Designing a nanobody against the repressor NsrR, one mutation at a time

The target is the HTH-type transcriptional repressor NsrR from Planctomycetia, possibly a single domain of it. The binder is a nanobody, numbered here sequentially along the chain shown, not by an antibody scheme.

Target sequence: MITQTAEYALRAIVLLADKEEVISRLDIAEVTQVPSDYLTKVLQELVRAGIVNGQRGRGGGYSLVRSPEQLSVYDVVAVIAPLRRIETCPLGLSEHHKLCPLHKRLDEAAAQVEQALKQTTIAELIAKKQLQANCRFPNHL
Starting nanobody sequence: QVQLVETGGGLVQPGGSLRLSCTASGFSIRLIDMTWYRQAPGKQRELVAVIDSKGNETNYTDSVRGRFTISRDNTKNMVYLQMNSLKPEDTAVYYCNVEYRDSWGQGTQVTVSS

Here is the predicted structure of the unmutated complex.
């Protein structure tokens, strides 16, 4: 459903949104347990997309640019691993100008996943101080 | 190596007070929400208190609210639990934990008995 790289991006975004400060790449890696190579690439893509800001120098690191209440899970996932919509026949039949029944059903399922991600904000993922540990990021161990 | 060490437990009479300490080593708690749990004999481990990474927001299970206070000192890499007005039902082994690491120390025994 969500790729591993997209999961890593979500872990980083949730941390940045929850702590509301500039956090170094090394601290992000330590807290989120995202592998260093993946984290570097993920952060670069998020900066390129204008979701995260990178600061250089002493006290440098990364911070969230977009409001967690207005940033969807889709906005993050699509930057890292754009969801592919099925627009051509995977059977390679050139006479097919529209999706065949199998691809239409698969495309409809992909559209439902896409819509669910668009409806879920990063603010919804940020755990408040709860006495019961439910679905929390980062998911490790 | 990541390690959490709880101290400050002991035997105390009902109505008494204890202060528990949790020392983290091998990692920084600066960006991590910290929790206290307790486990009485024959019972499941339960959450007692939680504190956010900056120490600004706290929460408590109902049975300890108003009697226990969680706090932290990020410069010392430590978390504390001040336990006042202790009751026999507070008897348990107390653990601190990093919410997302599932790493547990030995805990510290608190016994409230007349």
């Amino acid at each position: 459903m969500i790729t591993q790289t997209a999961e890593y991006a979500l872990r980083a975004i949730v941390l940045l949104a929850d702590k509301e400060e500039v956090i170094s790449r090394l601290d992000i890696a330590e807290v989120t347990q995202v592998p260093s190579d993946y984290l570097t690439k993920v952060l670069q893509e998020l900066v390129r997309a204008g979701i995260v800001n990178g600061q250089r120098g002493r006290g440098g690191g990364y911070s969230l640019v977009r409001s967690p209440e207005q940033l969807s899970v889709y906005d993050v996932v699509a930057v890292i691993a754009p969801l592919r919509r099925i627009e051509t026949c995977p059977l390679g039949l050139s006479e097919h100008h529209k999706l065949c029944p199998l691809h239409k059903r698969l495309d409809e399922a992909a559209a439902q996943v896409e819509q669910a991600l668009k409806q879920t904000t990063i603010a919804e993922l940020i755990a408040k101080k709860q006495l019961q540990a439910n679905c929390r990021f980062p998911n490790h161990l | 190596q990541v390690q959490l060490v709880e101290t400050g437990g002991g035997l105390v009479q009902p109505g008494g007070s204890l202060r528990l300490s949790c020392t983290a080593s091998g990692f920084s708690i600066r960006l991590i929400d910290m929790t206290w749990y307790r486990q009485a004999p024959g019972k499941q481990r339960e959450l007692v208190a939680v504190i956010d990474s900056k120490g600004n927001e706290t929460n408590y299970t109902d049975s300890v609210r108003g009697r226990f206070t969680i706090s932290r000192d990020n410069t010392k890499n430590m978390v504390y639990l001040q336990m006042n007005s202790l009751k026999p039902e507070d008897t348990a082994v107390y653990y601190c934990n990093v919410e997302y690491r599932d790493s547990w120390g030995q805990g510290t025994q608190v016994t409230v008995s007349s």

The structures and the effects on binding described here all come from a model's calculations; none was measured.

The site combines target helices with nearby loops. It carries acidic residues (D18, E21, D27, E30), basic ones (K19, K129, R136) and greasy ones (I23, V31, L131). In the starting pose, the nanobody's first loop (CDR1) lies near K19, I23, D27 and V31. Its second loop (CDR2) reaches K19, K129 and L131, and its third (CDR3) meets E30, R136 and H140. Each mutant below is compared with the baseline, the best design so far, which at first is the starting nanobody.

What happens with L to Y at position 31? In the baseline, this CDR1 leucine packs against the target's I23, D27 and V31, while its backbone hydrogen-bonds to the target's K19.

Prediction: predicted affinity falls sharply, and the baseline stays as it is. The model no longer settles on a trustworthy docked arrangement, so there are no new contacts to interpret. A likely reason is size: tyrosine's ring is much bulkier than leucine's side chain and may not fit the same space.

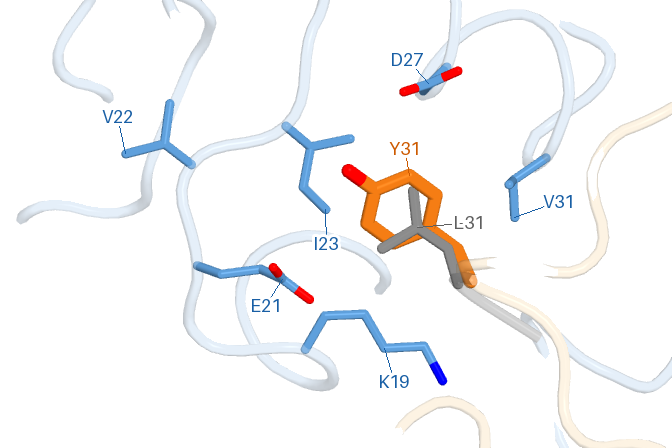
L to Y at position 31, with the old side chain in gray, the new one in orange, and the target's K19, E21, V22, I23, D27 and V31 in blue. Only one of the repeated predictions is pictured each time, with dashes for its possible hydrogen bonds; the text goes by what most predictions agree on, which may be fewer bonds.

Does D to S at position 102 matter? This aspartate sits late in CDR3 and only grazes the target's L141. The mutation removes a negative charge and shortens the side chain.

Prediction: the calculation sees almost no difference, and the baseline is kept. S102 makes no lasting contact with the target, while the nanobody's N59 gains packing against the target's K129. Since D102 had so little contact to lose, a neutral result is unsurprising.

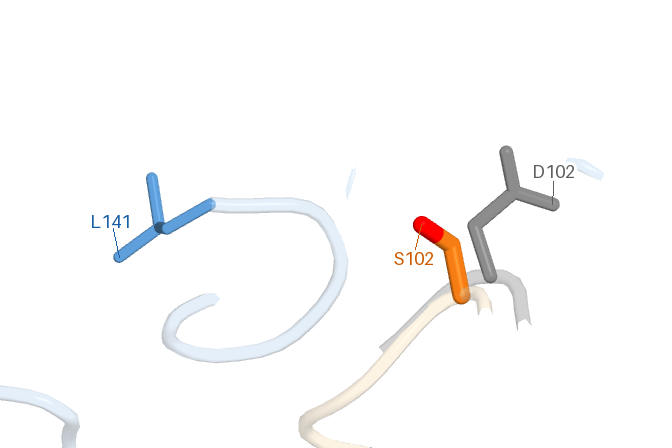
D to S at position 102, shown with the target's L141.

What does S to T at position 53 do? In CDR2, the baseline serine packs against the target's K19 and hydrogen-bonds to it. Threonine keeps the hydroxyl group and adds a methyl.

Prediction: the mutant is strongly disfavored by the calculation, so S53 remains in the baseline. Confidence in the docked pose is lost. The added methyl may be too much bulk here, but that is only an inference; the contacts do not explain why so small a change costs so much.

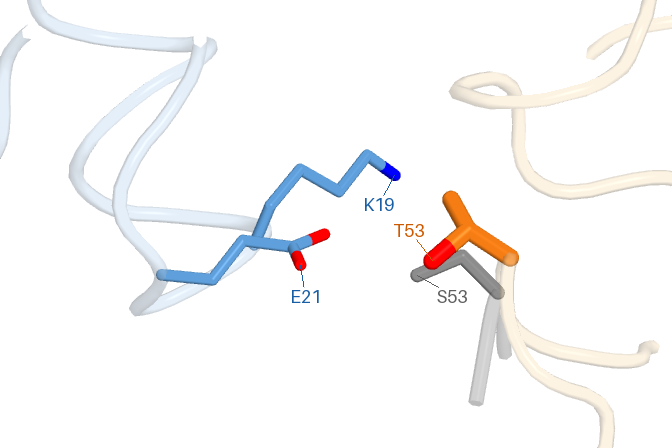
S to T at position 53, shown with the target's K19 and E21.

How does F to L at position 27 fare? The phenylalanine lies at the start of CDR1, at the edge of the interface, with only a marginal contact to the target's E30. Leucine is smaller and not aromatic.

Prediction: the mutant is more likely to bind, by the model, and becomes the new baseline. L27 now packs against the target's E30. Elsewhere, the nanobody's R101 adds hydrogen bonds to the backbone of the target's V31 and to Q33, and packs on Q33. The smaller side chain may let the two surfaces settle closer together, though the contacts cannot prove that it causes the changes at R101.

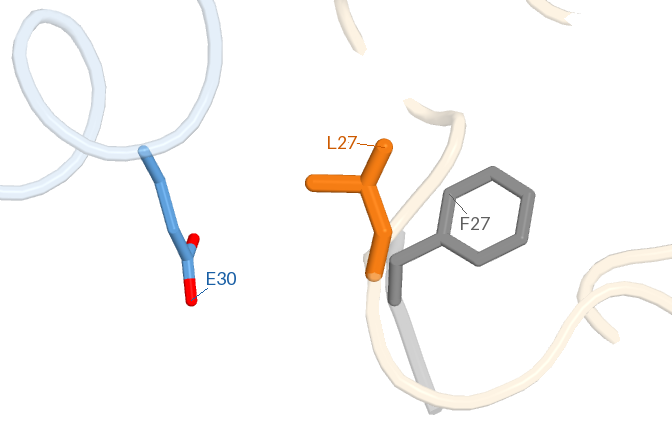
F to L at position 27, shown with the target's E30.

What follows from R to N at position 101? In the new baseline, this CDR3 arginine hydrogen-bonds to the backbone of the target's E30 and V31, and to Q33, against which it also packs. Asparagine is polar too, but shorter and uncharged.

Prediction: predicted affinity drops heavily, and R101 stays. The mutant has no reliably placed pose. Asparagine can form hydrogen bonds, but it is probably too short to replace the arginine's several contacts at once.

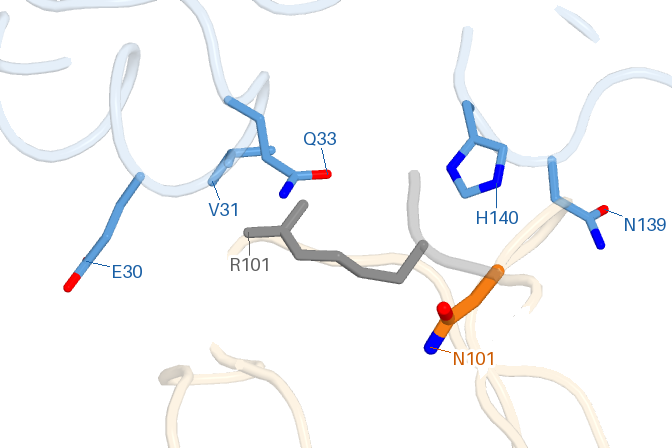
R to N at position 101, with the mutant laid onto the earlier design's pose and the target's E30, V31, Q33, N139 and H140 drawn.

Can position 31 take a polar side chain, with L to Q? The baseline leucine still packs on the target's I23, D27 and V31, and its backbone still hydrogen-bonds to K19.

Prediction: the model rates this mutant much less likely to bind, and the baseline is unchanged. Again the docked arrangement becomes uncertain. Glutamine is similar in length to leucine but polar, so it is probably a poor partner for the greasy I23 and V31.

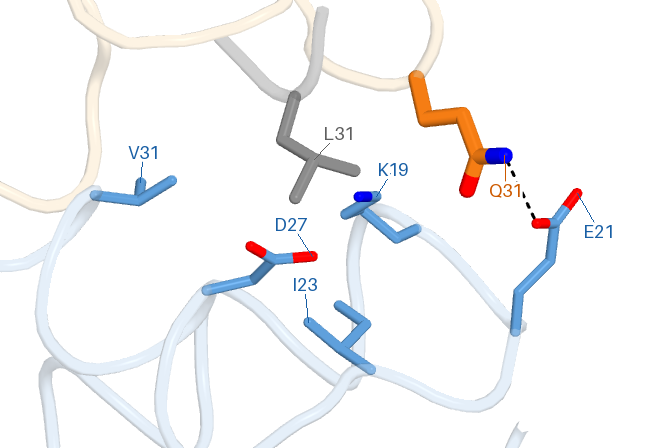
L to Q at position 31, shown with the target's K19, E21, I23, D27 and V31.

What about V to P at position 98? This residue is in CDR3 and makes no lasting contact with the target. Proline would restrict the backbone just before E99, Y100 and R101, which do touch it.

Prediction: predicted affinity rises, and P98 joins L27 in the baseline. P98 itself still makes no lasting contact. The nanobody's E99 gains a salt bridge with the target's K19, while S53 loses its hydrogen bond to K19 and R101 loses the one to Q33. With gains and losses mixed, the contacts do not settle the matter; a stiffer loop that holds its neighbors in place is a plausible, indirect reason.

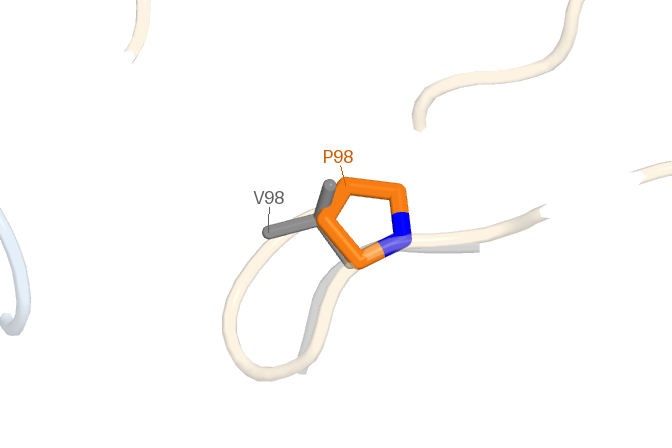
V to P at position 98, where no target residue is close enough to be drawn.

What does Y to W at position 100 change? The baseline tyrosine, in CDR3, now packs against the target's L15, V31 and P138, and its backbone hydrogen-bonds to N139. Tryptophan is a larger aromatic residue.

Prediction: the calculation favors the mutant, which becomes the baseline. W100 packs against the target's R11, V14, L15, V31, T32 and P138. S53 regains its hydrogen bond to K19 and R101 regains the one to Q33, though E99 gives up its salt bridge with R136. The larger ring system probably helps by covering more of this largely greasy patch.

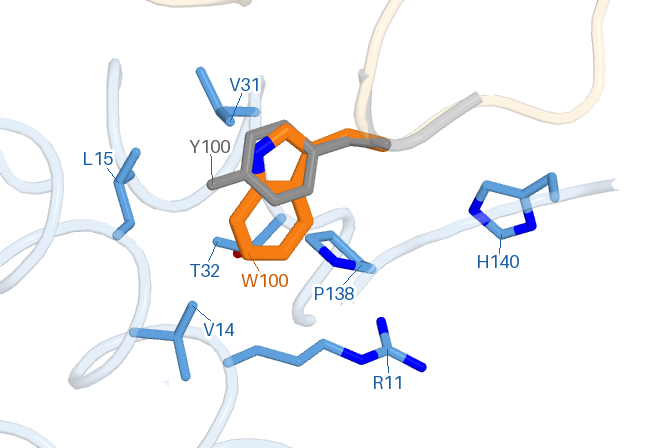
Y to W at position 100, shown with the target's R11, V14, L15, V31, T32, P138 and H140.

What becomes of D to P at position 33? This CDR1 aspartate forms salt bridges with the target's K19 and K129, although the target's D18, also negative, lies close by.

Prediction: predicted affinity falls steeply, and D33 is retained. The model finds no pose it can trust. Proline carries no charge, so it cannot replace the salt bridges with the two lysines; that loss probably outweighs any relief from the nearby D18.

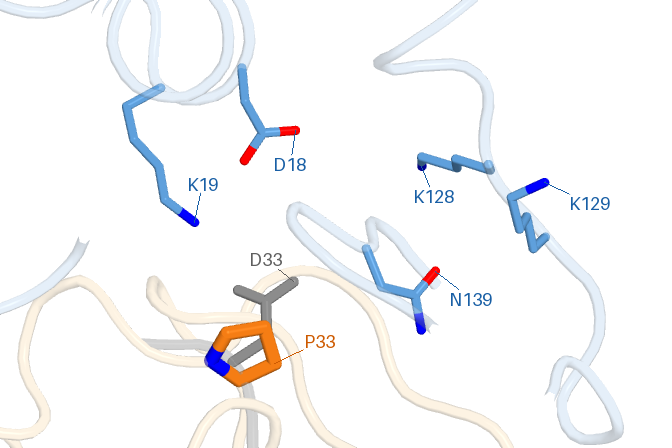
D to P at position 33, shown with the target's D18, K19, K128, K129 and N139.

Is I an adequate substitute for L at position 31? Isoleucine has the same atoms as leucine, branched at a different point. The baseline leucine packs on the target's I23, D27 and V31, with its backbone hydrogen-bonded to K19.

Prediction: the mutant is heavily disfavored, and L31 stays. I31 keeps the backbone hydrogen bond to K19 but packs only on V31, losing I23 and D27. Elsewhere, S53 loses its hydrogen bond to K19, and R101 the one to the backbone of V31. Greasiness alone seems insufficient; the side chain's shape appears to matter too.

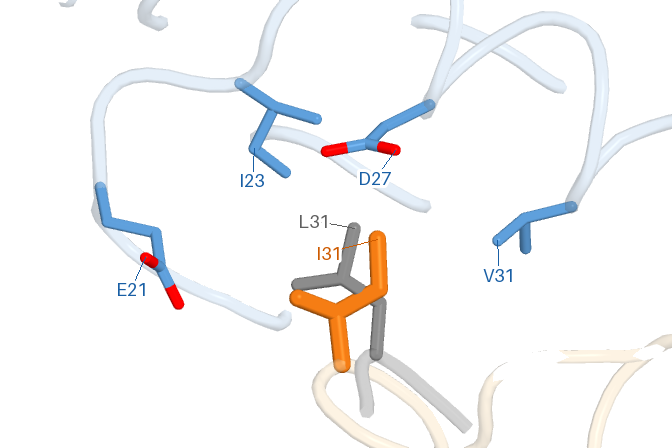
L to I at position 31, shown with the target's E21, I23, D27 and V31.

Does D to N at position 102 alter binding? In the current baseline, D102 packs against the target's H140. Asparagine is nearly the same size but has no charge.

Prediction: affinity is expected to stay about level, and the baseline is kept. N102 makes only a slight contact with H140. The nanobody's D33 gains a salt bridge with the target's R136, while N59 loses its hydrogen bond to the backbone of K129. The charge at position 102 seems to matter little.

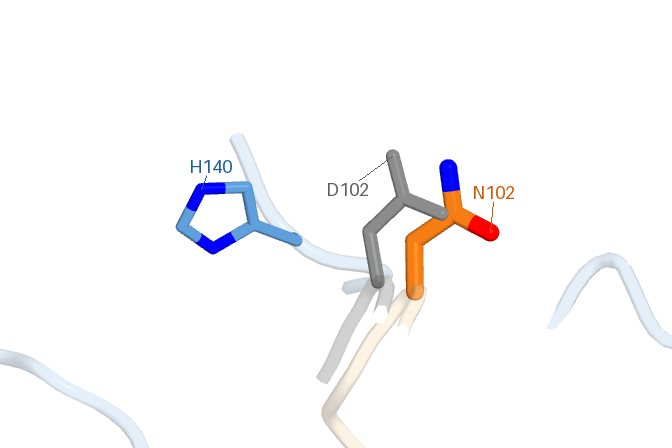
D to N at position 102, shown with the target's H140.

What if the charge is reversed, with D to K at position 33? The baseline aspartate forms salt bridges with the target's K19 and K129 and sits near D18. Lysine could, in principle, suit D18 instead.

Prediction: the mutant is less likely to bind, by the model, so D33 stays. K33 makes no lasting contact with the target. The nanobody's V50 gains packing on the target's L131, but E99 loses its salt bridge with K19. A positive side chain probably faces repulsion from the target's lysines, where the aspartate had attraction.

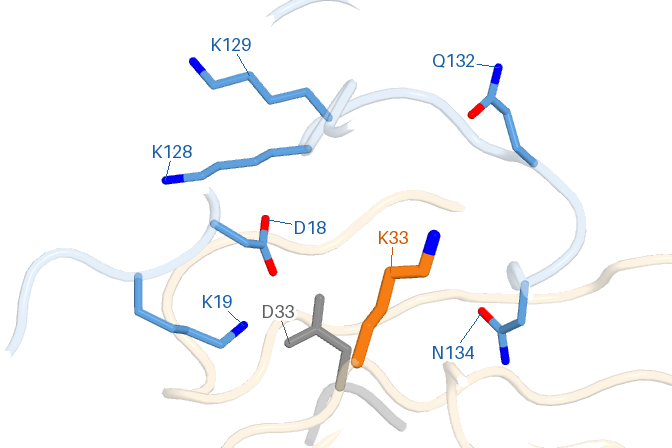
D to K at position 33, shown with the target's D18, K19, K128, K129, Q132 and N134.

How much does E to D at position 57 matter? This CDR2 glutamate touches the target's K129 only lightly. Aspartate has the same charge on a shorter side chain.

Prediction: there is no meaningful change in predicted affinity, and the baseline is unaltered. D57 keeps the same light contact with K129. With the charge conserved and so little contact at stake, the shorter side chain appears to cost nothing.

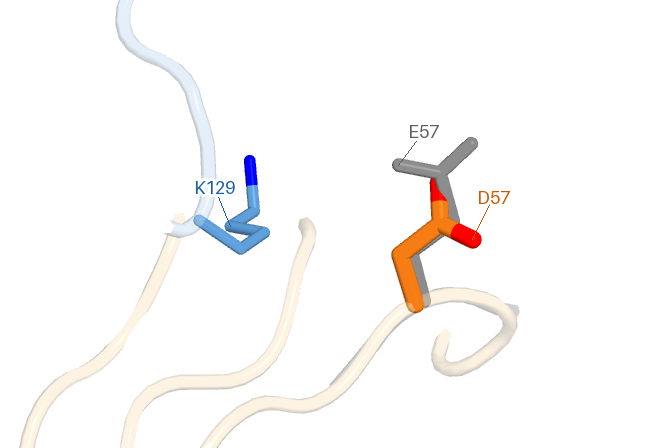
E to D at position 57, shown with the target's K129.

Can a flexible greasy side chain serve at position 100, with W to M? The baseline tryptophan packs on the target's R11, V14, L15, V31, T32 and P138.

Prediction: predicted affinity falls by a large margin, and W100 remains. M100 packs only on T32 and P138, though its backbone gains a hydrogen bond to Q33. V50 packs on the target's L131, but E99 loses its salt bridge with K19. Methionine lacks tryptophan's broad aromatic surface, which probably explains much of the lost packing.

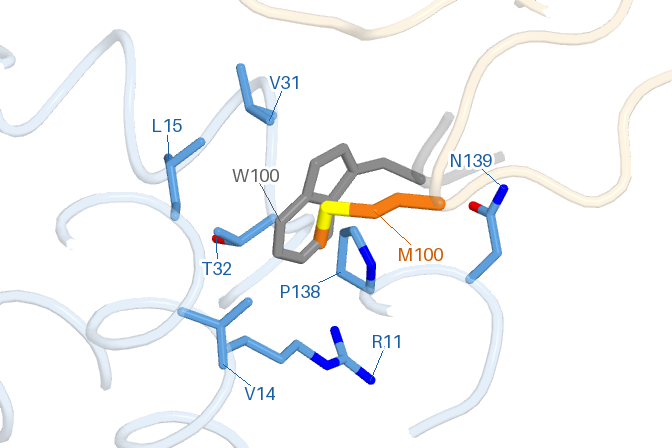
W to M at position 100, shown with the target's R11, V14, L15, V31, T32, P138 and N139.

Is an aromatic ring enough at position 100, with W to F? Phenylalanine keeps a ring, but a smaller one than the baseline tryptophan, which covers the same six target residues as before.

Prediction: the calculation strongly disfavors the mutant, and the baseline stands. F100 packs on the target's V31, P138 and L141, losing R11, V14, L15 and T32. Aromatic character alone does not appear to suffice; the ring system's size probably matters as well.

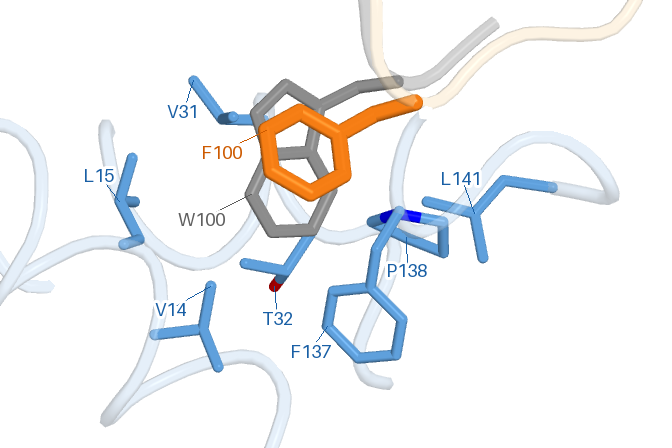
W to F at position 100, shown with the target's V14, L15, V31, T32, F137, P138 and L141.

The best design overall is therefore the starting nanobody with three mutations: F to L at position 27, V to P at position 98 and Y to W at position 100. Its predicted affinity is far higher than the start's, and the model is confident of its interface.

Final nanobody sequence: QVQLVETGGGLVQPGGSLRLSCTASGLSIRLIDMTWYRQAPGKQRELVAVIDSKGNETNYTDSVRGRFTISRDNTKNMVYLQMNSLKPEDTAVYYCNPEWRDSWGQGTQVTVSS

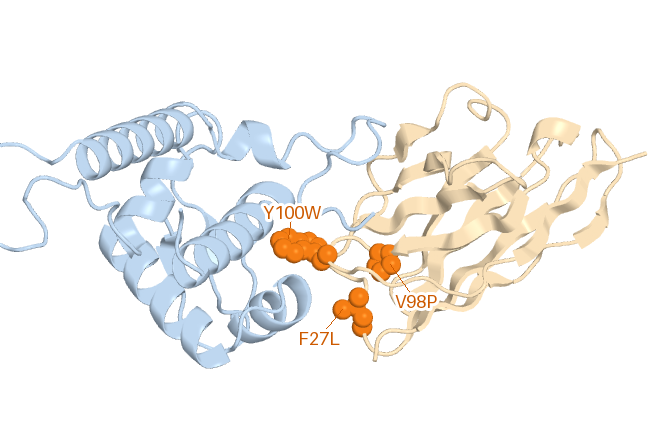
The whole final complex, with the target in pale blue, the nanobody in pale orange, and the side chains that differ from the start as orange spheres.

What does this target want from a binder? The predictions favor a large aromatic residue at position 100, where tryptophan covers the patch from R11 to L15 together with V31, T32 and P138; tyrosine does less well, and methionine and phenylalanine fare far worse than tryptophan. At position 31 they favor leucine against I23, D27 and V31, and disfavor bulk, polarity and even isoleucine's different branching. Position 33 needs a negative charge facing K19 and K129: proline and lysine both lose. At position 101, a long, positively charged arginine serves the backbone of E30 and V31, along with Q33; asparagine does not replace it. Position 53 favors a small serine beside K19, and even threonine is disfavored, for reasons that remain unclear.

Support from outside the main contacts also counts. Leucine at position 27 and proline at position 98 are both favored, though the reason for the proline is less certain because it touches nothing on the target. Positions 57 and 102 tolerate the conservative or polar changes tried, so they are gentler places to vary the sequence. The computed lesson is to protect the well-packed and charge-paired positions, and to avoid swaps that look similar on paper but change size, shape or charge where the fit is close.